# Nanobody variants against a Pseudonocardia PASTA domain-containing protein

The target is a PASTA domain-containing protein from Pseudonocardia.

Target sequence: MPRRRIALALLAVAGIAGCASSGPTWTMPDVVGQNLQAAQDAVQQPTGFEVRVTTRDLSGADRTQVEDVEWRVCTQTPEPGAEITRESMVDLGVVRQAEDC

Starting nanobody, numbered sequentially rather than by an antibody scheme: EVQLVESGGGLVQPGGSLRLSCAASGGIFSTSVMGWFRQAPGKEREFVAAIKVSRGLKAYADSVKGRFTISADNSKNTAYLQMNSLKPEDTAVYYCAKKDDNSEFDWGQGTLVTVSS

A model of the two together, with the target as the first chain:
């Protein structure tokens, strides 16, 4: 007898819309691996610069990101595909281009 | 203290044009984001356009793309919104806004734009 693979039918969960549907919402892009300038632009340009972005030096040395193109994104919060709004704050964990995550 | 003074609003017929200006004082203009938002009666304030002044990077709401153009003049600390092909649904109070990268916007007093025959 051939083994049948059970296809998981993804039921479209009609999301119970939260209380925040009066303002615009956007989808968090996947920016890990991009330089910091490209990552910030990918978040801010589609959202009209309404979504705030903070950065954190993952080395622990608290170095200031003066030239954004010289930094690479290793971590992001929230994850790709998450809903973001004008109240959201995106956090990007970064290292210099030559450094390992 | 950041102060934002809008001008250029008024009454215009559909298909017409207006140019809004926003003179900024206080803070640093050349590294700021300048934006325009609008609020029609009974609606939330909505995004219209923004420019990151240092790089000229622009963003537009879909509803105005191709009709509105944002620009900035660093020598005058002034942002502009050129509004062409105006429609009745563009009627609103238009607010200038200014921020730094990780701050909230500061807001102007607003200027009324009425598009009506």
């Amino acid at each position: 007898m051939p083994r049948r693979r059970i296809a998981l039918a993804l039921l479209a969960v009609a999301g119970i819309a939260g209380c925040a549907s009066s303002g615009p919402t956007w989808t968090m892009p996947d920016v890990v691996g991009q330089n910091l300038q490209a990552a910030q632009d990918a978040v801010q340009q589609p959202t009209g610069f309404e979504v705030r972005v903070t950065t954190r030096d993952l080395s622990g040395a608290d170095r200031t990101q003066v030239e954004d193109v010289e930094w690479r994104v290793c971590t992001q919060t929230p994850e790709p595909g998450a809903e973001i709004t004008r109240e959201s704050m995106v956090d990007l964990g970064v290292v210099r281009q030559a450094e390992d995550c | 203290e950041v102060q934002l003074v809008e001008s250029g609003g008024g009454l215009v017929q559909p298909g017409g044009s207006l140019r809004l200006s926003c003179a900024a004082s206080g803070g640093i203009f050349s590294t700021s984001v300048m934006g325009w938002f609008r609020q029609a009666p009974g609606k939330e304030r909505e995004f219209v356009a923004a420019i990151k002044v240092s790089r000229g990077l622009k963003a537009y709401a879909d509803s105005v793309k191709g009709r509105f153009t944002i620009s900035a003049d660093n020598s005058k600390n002034t942002a502009y919104l050129q509004m062409n092909s105006l429609k009745p649904e563009d009627t609103a109070v238009y607010y200038c806004a200014k921020k730094d990268d990780n701050s909230e916007f500061d807001w102007g007093q607003g200027t009324l734009v009425t598009v009506s025959s």

Every structure and binding outcome here is computed, not measured.

## A to I at position 59

The nanobody's A59, in CDR2, rests against the target's Q45 and F49. The predicted effect of isoleucine on binding is unfavorable, so the starting design stays.

I59 also reaches target G48, but the nanobody's L57 loses target D41 and F49, and its K58 loses a backbone hydrogen bond to Q45. The extra bulk probably displaces these neighbors.

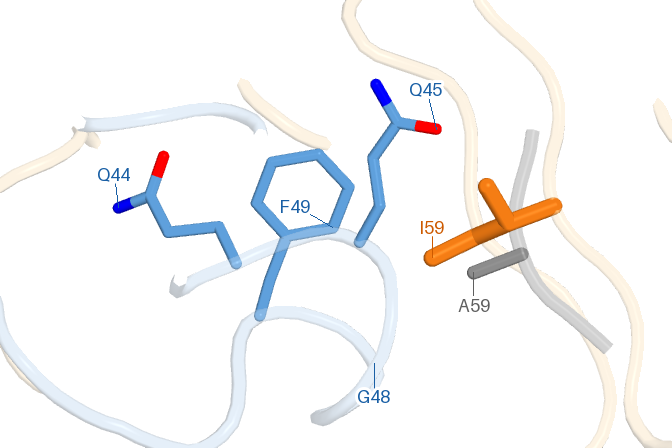
A to I at position 59 near target Q44, Q45, G48 and F49, with the old side chain gray, the new one orange and target residues blue. Throughout, dashed lines are the polar contacts of just the one model drawn; the text goes by what most predictions agree on, which may be fewer bonds.

## R to Q at position 55, K to H at position 58

In CDR2, R55 lies against target Q37 and forms a salt bridge with D41, while K58 makes that backbone bond to Q45. Going by the predictions, the pair severely compromises binding.

No reliable pose emerges. Glutamine cannot keep the salt bridge, but either change could be responsible.

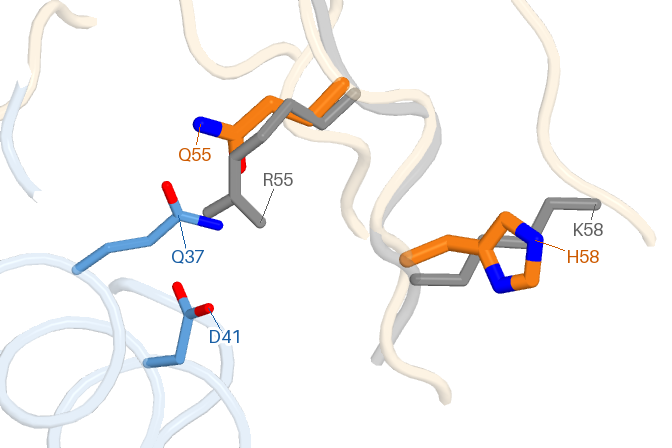
R to Q at position 55 and K to H at position 58, with target Q37 and D41.

## N to D at position 102

N102, in CDR3, only grazes target R52 and V53. Aspartate appears to improve predicted binding, and this becomes the best design so far.

D102 brushes those residues plus T54 and M89. A negative charge may suit the neighborhood of target R52, although no salt bridge appears.

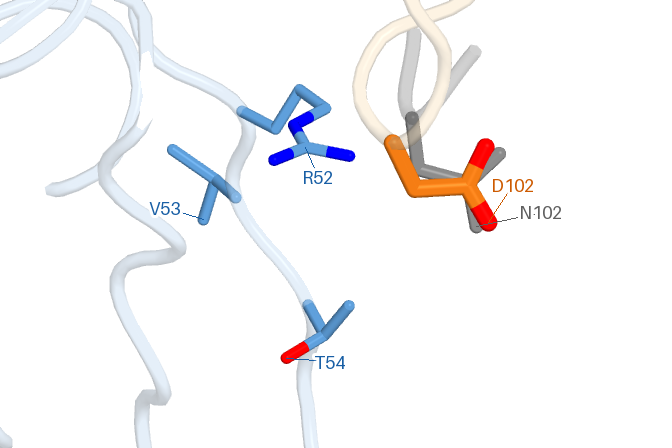
N to D at position 102, with target R52, V53 and T54.

## S to T at position 103, E to L at position 104

Both CDR3 residues face target R52: S103 touches it lightly, and E104 lies against it and forms a salt bridge. Once both changes are in, affinity is expected to be higher, and both are carried forward.

T103 still just skims R52, while L104 keeps the packing without the salt bridge. Leucine may suit the hydrocarbon stretch of the arginine, but neither change can be credited alone.

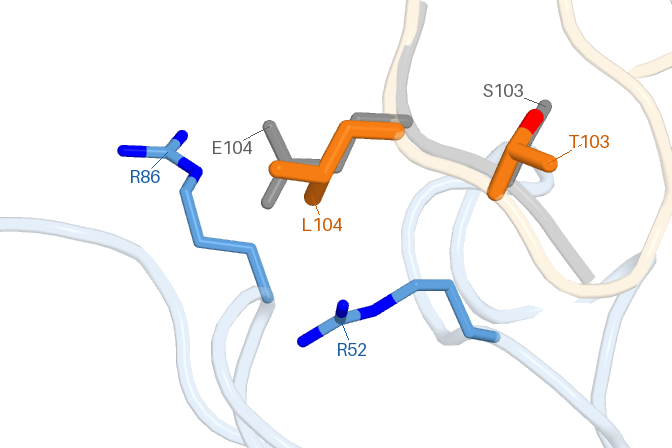
E to L at position 104 and S to T at position 103, with target R52 and R86.

## K to Q at position 52, F to N at position 105

The nanobody's K52, in CDR2, leans on target F49, and its F105, in CDR3, on E50. Owing to these changes, the modelled complex weakens greatly.

The variant has no dependable pose. Both replacements offer less nonpolar surface, which may matter around target F49.

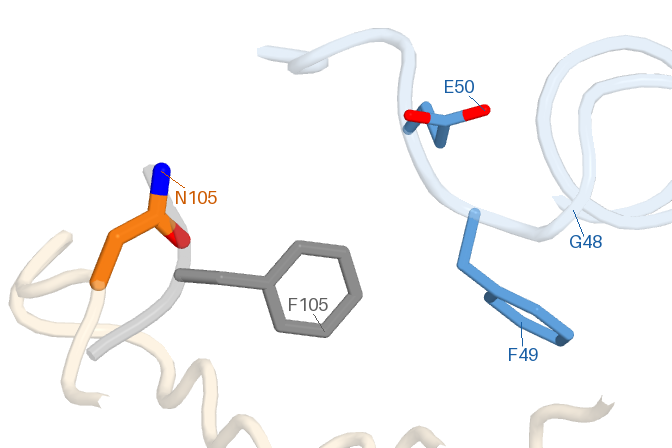
F to N at position 105, laid onto the earlier design's pose, with target G48, F49 and E50.

## A to F at position 59

In the best design so far, A59 contacts target F49. The computed effect of phenylalanine on binding is strongly unfavorable.

The nanobody adopts a different pose, with F59 against target V66. Together with the isoleucine result, this suggests that the original pose has little room here.

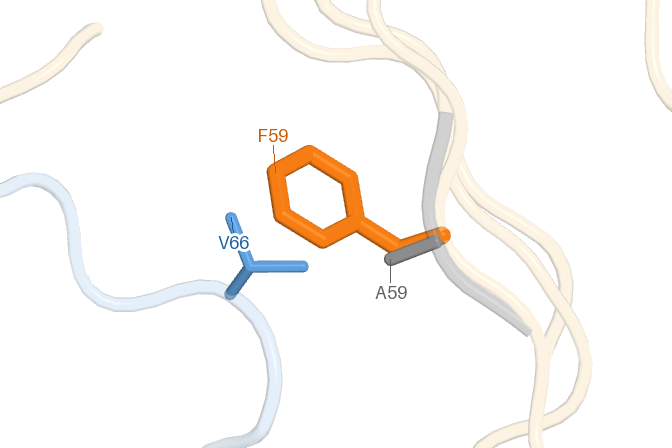
A to F at position 59, with the old nanobody laid onto the new pose and target V66 drawn.

## K to Y at position 52

This time the nanobody's K52, which sits against target F49, changes alone. In the modelling, tyrosine badly compromises binding.

Y52 still meets F49, and the nanobody's F105 now does too. However, its A59 loses F49 and its D101 loses a hydrogen bond to target Q44. A rigid ring probably fits this spot less well than a flexible lysine.

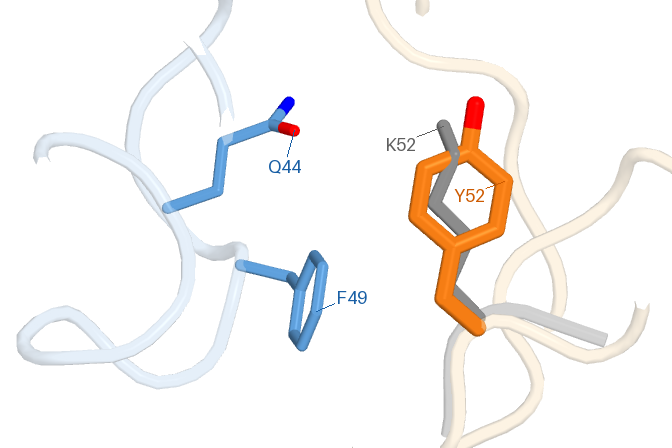
K to Y at position 52, with target Q44 and F49.

## K to L at position 99, D to V at position 102

In CDR3, K99 hydrogen-bonds to the backbone of target F49, and D102 lightly touches R52, V53, T54 and M89. Together the changes appear to impair predicted binding severely.

No trustworthy pose is found. Leucine cannot donate lysine's hydrogen bond and valine removes the acidic group, so there are two plausible causes.

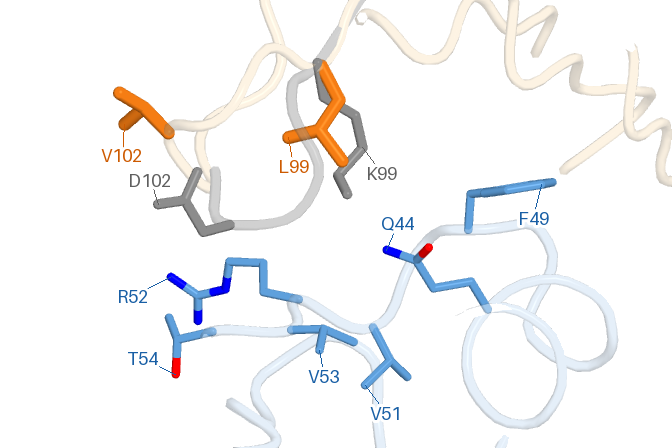
K to L at position 99 and D to V at position 102, laid onto the earlier design's pose, with target Q44, F49 and V51 to T54.

## R to K at position 55

The nanobody's R55 contacts target Q37 and pairs with D41. With lysine in its place, affinity is predicted to be much lower.

K55 keeps the salt bridge but loses Q37. Positive charge alone seems insufficient, and arginine's broad, flat end may be what lets it engage both helix residues.

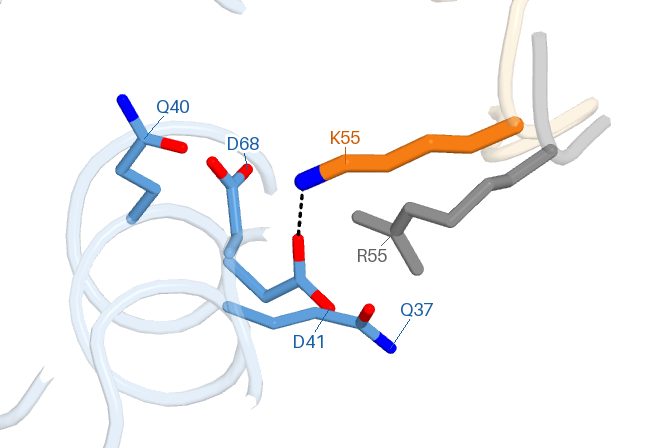
R to K at position 55, with target Q37, Q40, D41 and D68.

## L to Y at position 57

L57, in CDR2, nestles against target D41, Q45 and F49. With tyrosine, the computed complex weakens sharply.

Y57 loses Q45, the nanobody's K58 loses its backbone bond, and A59 leaves target F49. The nanobody's K52 gains a hydrogen bond to target Q44, and its framework R45 pairs with target E50 but approaches the like-charged R86. The larger ring seems to shift the fit.

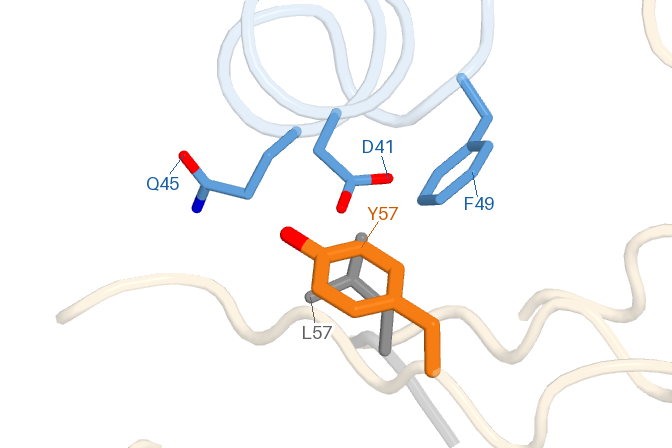
L to Y at position 57, with target D41, Q45 and F49.

## T to I at position 103

The nanobody's T103 makes only glancing contact with target R52. The predicted effect of isoleucine on binding is very unfavorable.

I103 touches R52 just as lightly. The nanobody's F105 gains target F49, but D101 loses its hydrogen bonds to both Q44 and V53. Position 103 may therefore act mainly through the shape of CDR3.

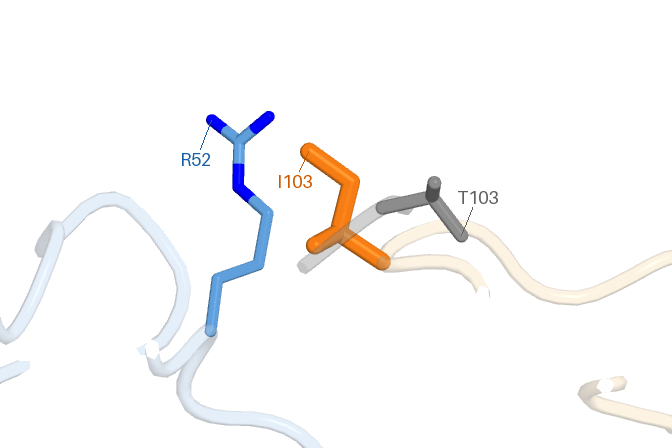
T to I at position 103, with target R52.

## K to P at position 58, D to S at position 101

The nanobody's K58 bonds through its backbone to target Q45. D101, in CDR3, hydrogen-bonds to target Q44 and pairs backbone to backbone with V53. According to the predictions, these changes greatly compromise binding.

All those bonds survive, and S101 adds more to Q44 and V53, so the contacts don't explain the result. Proline's rigidity or the lost charges might contribute.

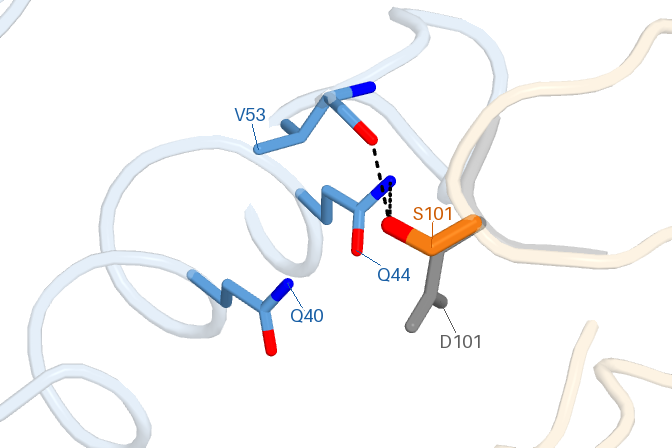
D to S at position 101, with target Q40, Q44 and V53.

## D to R at position 102

The nanobody's D102 skims target R52, V53, T54 and M89. Reversing its charge appears to impair modelled binding substantially.

R102 reaches elsewhere, hydrogen-bonding to target Q40, touching T55 and forming a salt bridge with D68. Meanwhile, the nanobody's L57 and K99 lose target F49, and its D101 trades its Q44 bond for a backbone one and nears the like-charged D68. The new contacts probably come at the expense of the central ones.

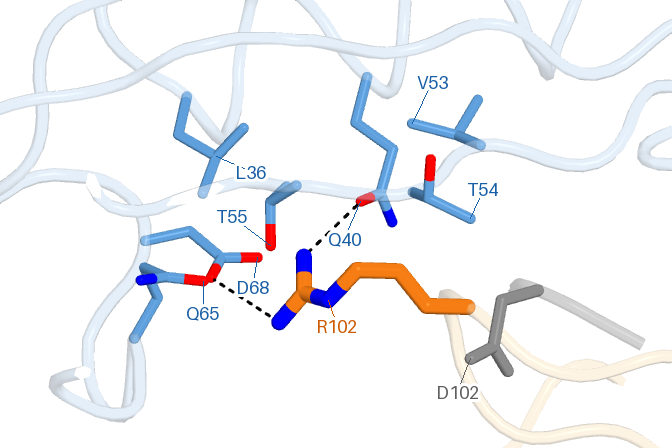
D to R at position 102, with target residues including Q40, T55 and D68.

## L to M at position 57

The nanobody's L57 sits among target D41, Q45 and F49. Once methionine replaces it, expected affinity is lower.

M57 keeps all three contacts, and the nanobody's D102 settles against target T54, so the contacts offer no clear cause. Compact, branched leucine may simply fill the space better.

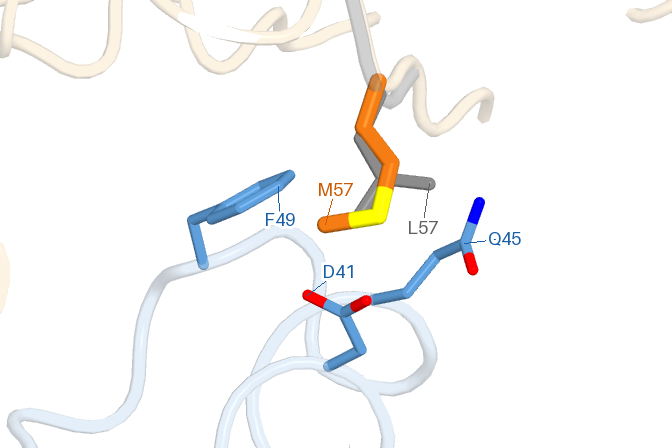
L to M at position 57, with target D41, Q45 and F49.

## R to S at position 55, K to H at position 99

The nanobody's R55 engages target Q37 and D41, and K99 bonds to the backbone of F49. Owing to the two changes, the predicted complex becomes far weaker.

No pose is placed with confidence. Both replacements are shorter and largely uncharged, so either could break a polar anchor.

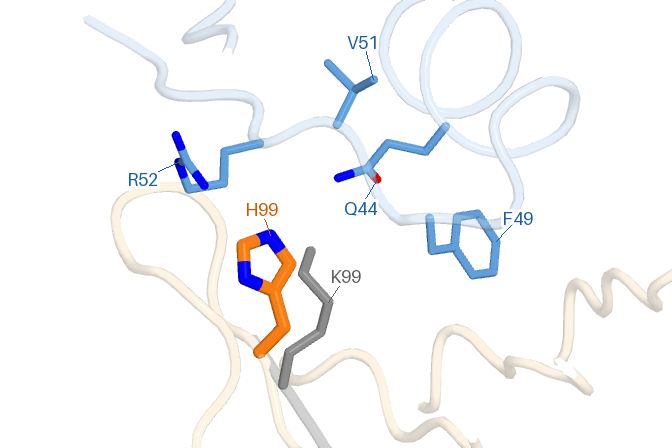
K to H at position 99, with target Q44, F49, V51 and R52.

## V to S at position 33, D to I at position 101

V33, in CDR1, rests on target F49, while the nanobody's D101 bonds to Q44 and V53. The computed effect of the pair on binding is heavily unfavorable.

The pose is uncertain. Serine brings a polar group to an aromatic contact, and isoleucine removes a hydrogen-bonding side chain. Their effects can't be separated.

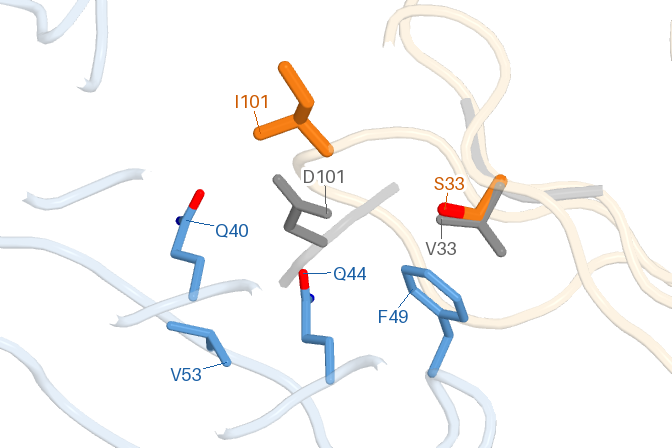
V to S at position 33 and D to I at position 101, laid onto the earlier design's pose, with target Q40, Q44, F49 and V53.

## D to W at position 101, F to W at position 105

In CDR3, D101 hydrogen-bonds to target Q44 and V53, and F105 lies against E50. In the prediction, the two tryptophans severely compromise binding.

W101 touches V53 without either hydrogen bond, W105 only grazes target G48 and E50, and the nanobody's L104 loses R52. The combined bulk likely keeps the loop from seating.

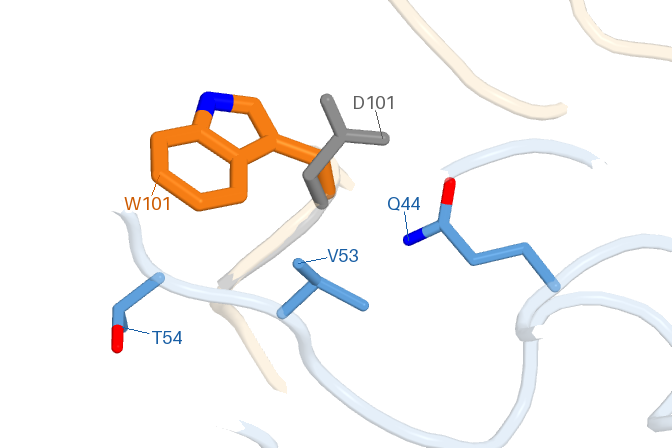
D to W at position 101, with the old nanobody laid onto the new pose and target Q44, V53 and T54 drawn.

## V to I at position 33

The nanobody's V33 contacts the target's F49. Isoleucine appears to improve computed binding, and it is kept.

I33 stays on F49, and the nanobody's K52 gains a hydrogen bond to target Q44. The extra carbon may fill space beside F49 and help position that lysine.

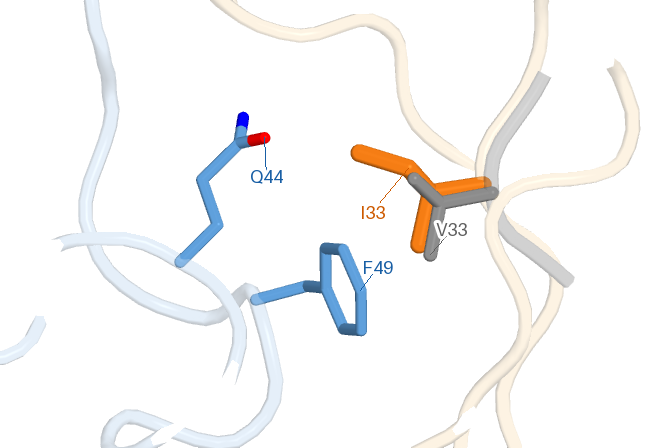
V to I at position 33, with target Q44 and F49.

## R to N at position 55

The nanobody's R55 spans target Q37 and D41. With asparagine there, affinity is predicted to be lower, so arginine stays.

Short, neutral N55 hardly reaches either residue and has no salt bridge. This drop is milder than lysine's, though the background now includes I33, so the salt bridge alone can't account for arginine's advantage.

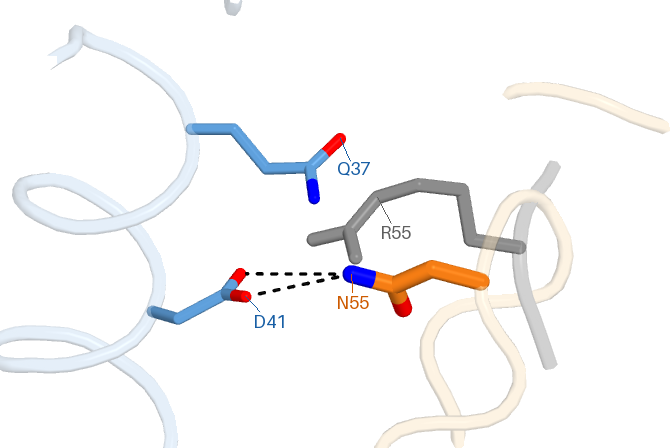
R to N at position 55, with target Q37 and D41.

## What the target wants from a binder

The best design overall carries V to I at position 33, N to D at position 102, S to T at position 103 and E to L at position 104. It has a confidently modelled interface and is predicted to bind far better than the start.

Final sequence: EVQLVESGGGLVQPGGSLRLSCAASGGIFSTSIMGWFRQAPGKEREFVAAIKVSRGLKAYADSVKGRFTISADNSKNTAYLQMNSLKPEDTAVYYCAKKDDDTLFDWGQGTLVTVSS

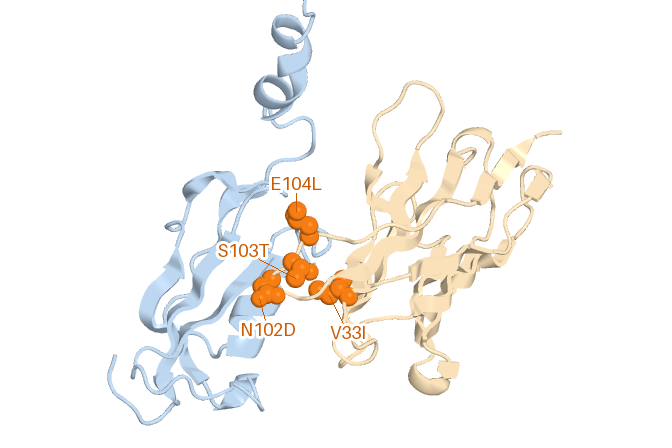
The whole final complex, with the target pale blue, the nanobody pale orange and side chains that differ from the start as orange spheres.

The predictions favor a close fit around the target's loop residue F49, made by the nanobody's I33, A50, K52, L57 and A59. Isoleucine suits position 33, leucine suits 57, and 59 should stay small. Beside them, framework F47 covers target G48, while F37 and F105 meet target E50.

Along the target's helix, they favor nanobody R55 for Q37 and D41, K52 and D101 for Q44, and the K58 backbone for Q45. CDR3 also holds the backbone of target F49 through K99 and that of V53 through D101. Near the target's R52 to T54 strand, the preferred combination is aspartate at 102, threonine at 103 and leucine at 104.

The predictions argue against aromatic rings at nanobody positions 52, 57 and 59, replacing R55 even with lysine, arginine at 102 and isoleucine at 103. New contacts are no guarantee of improvement, especially when those with target F49, Q44, Q45 or V53 are lost in exchange.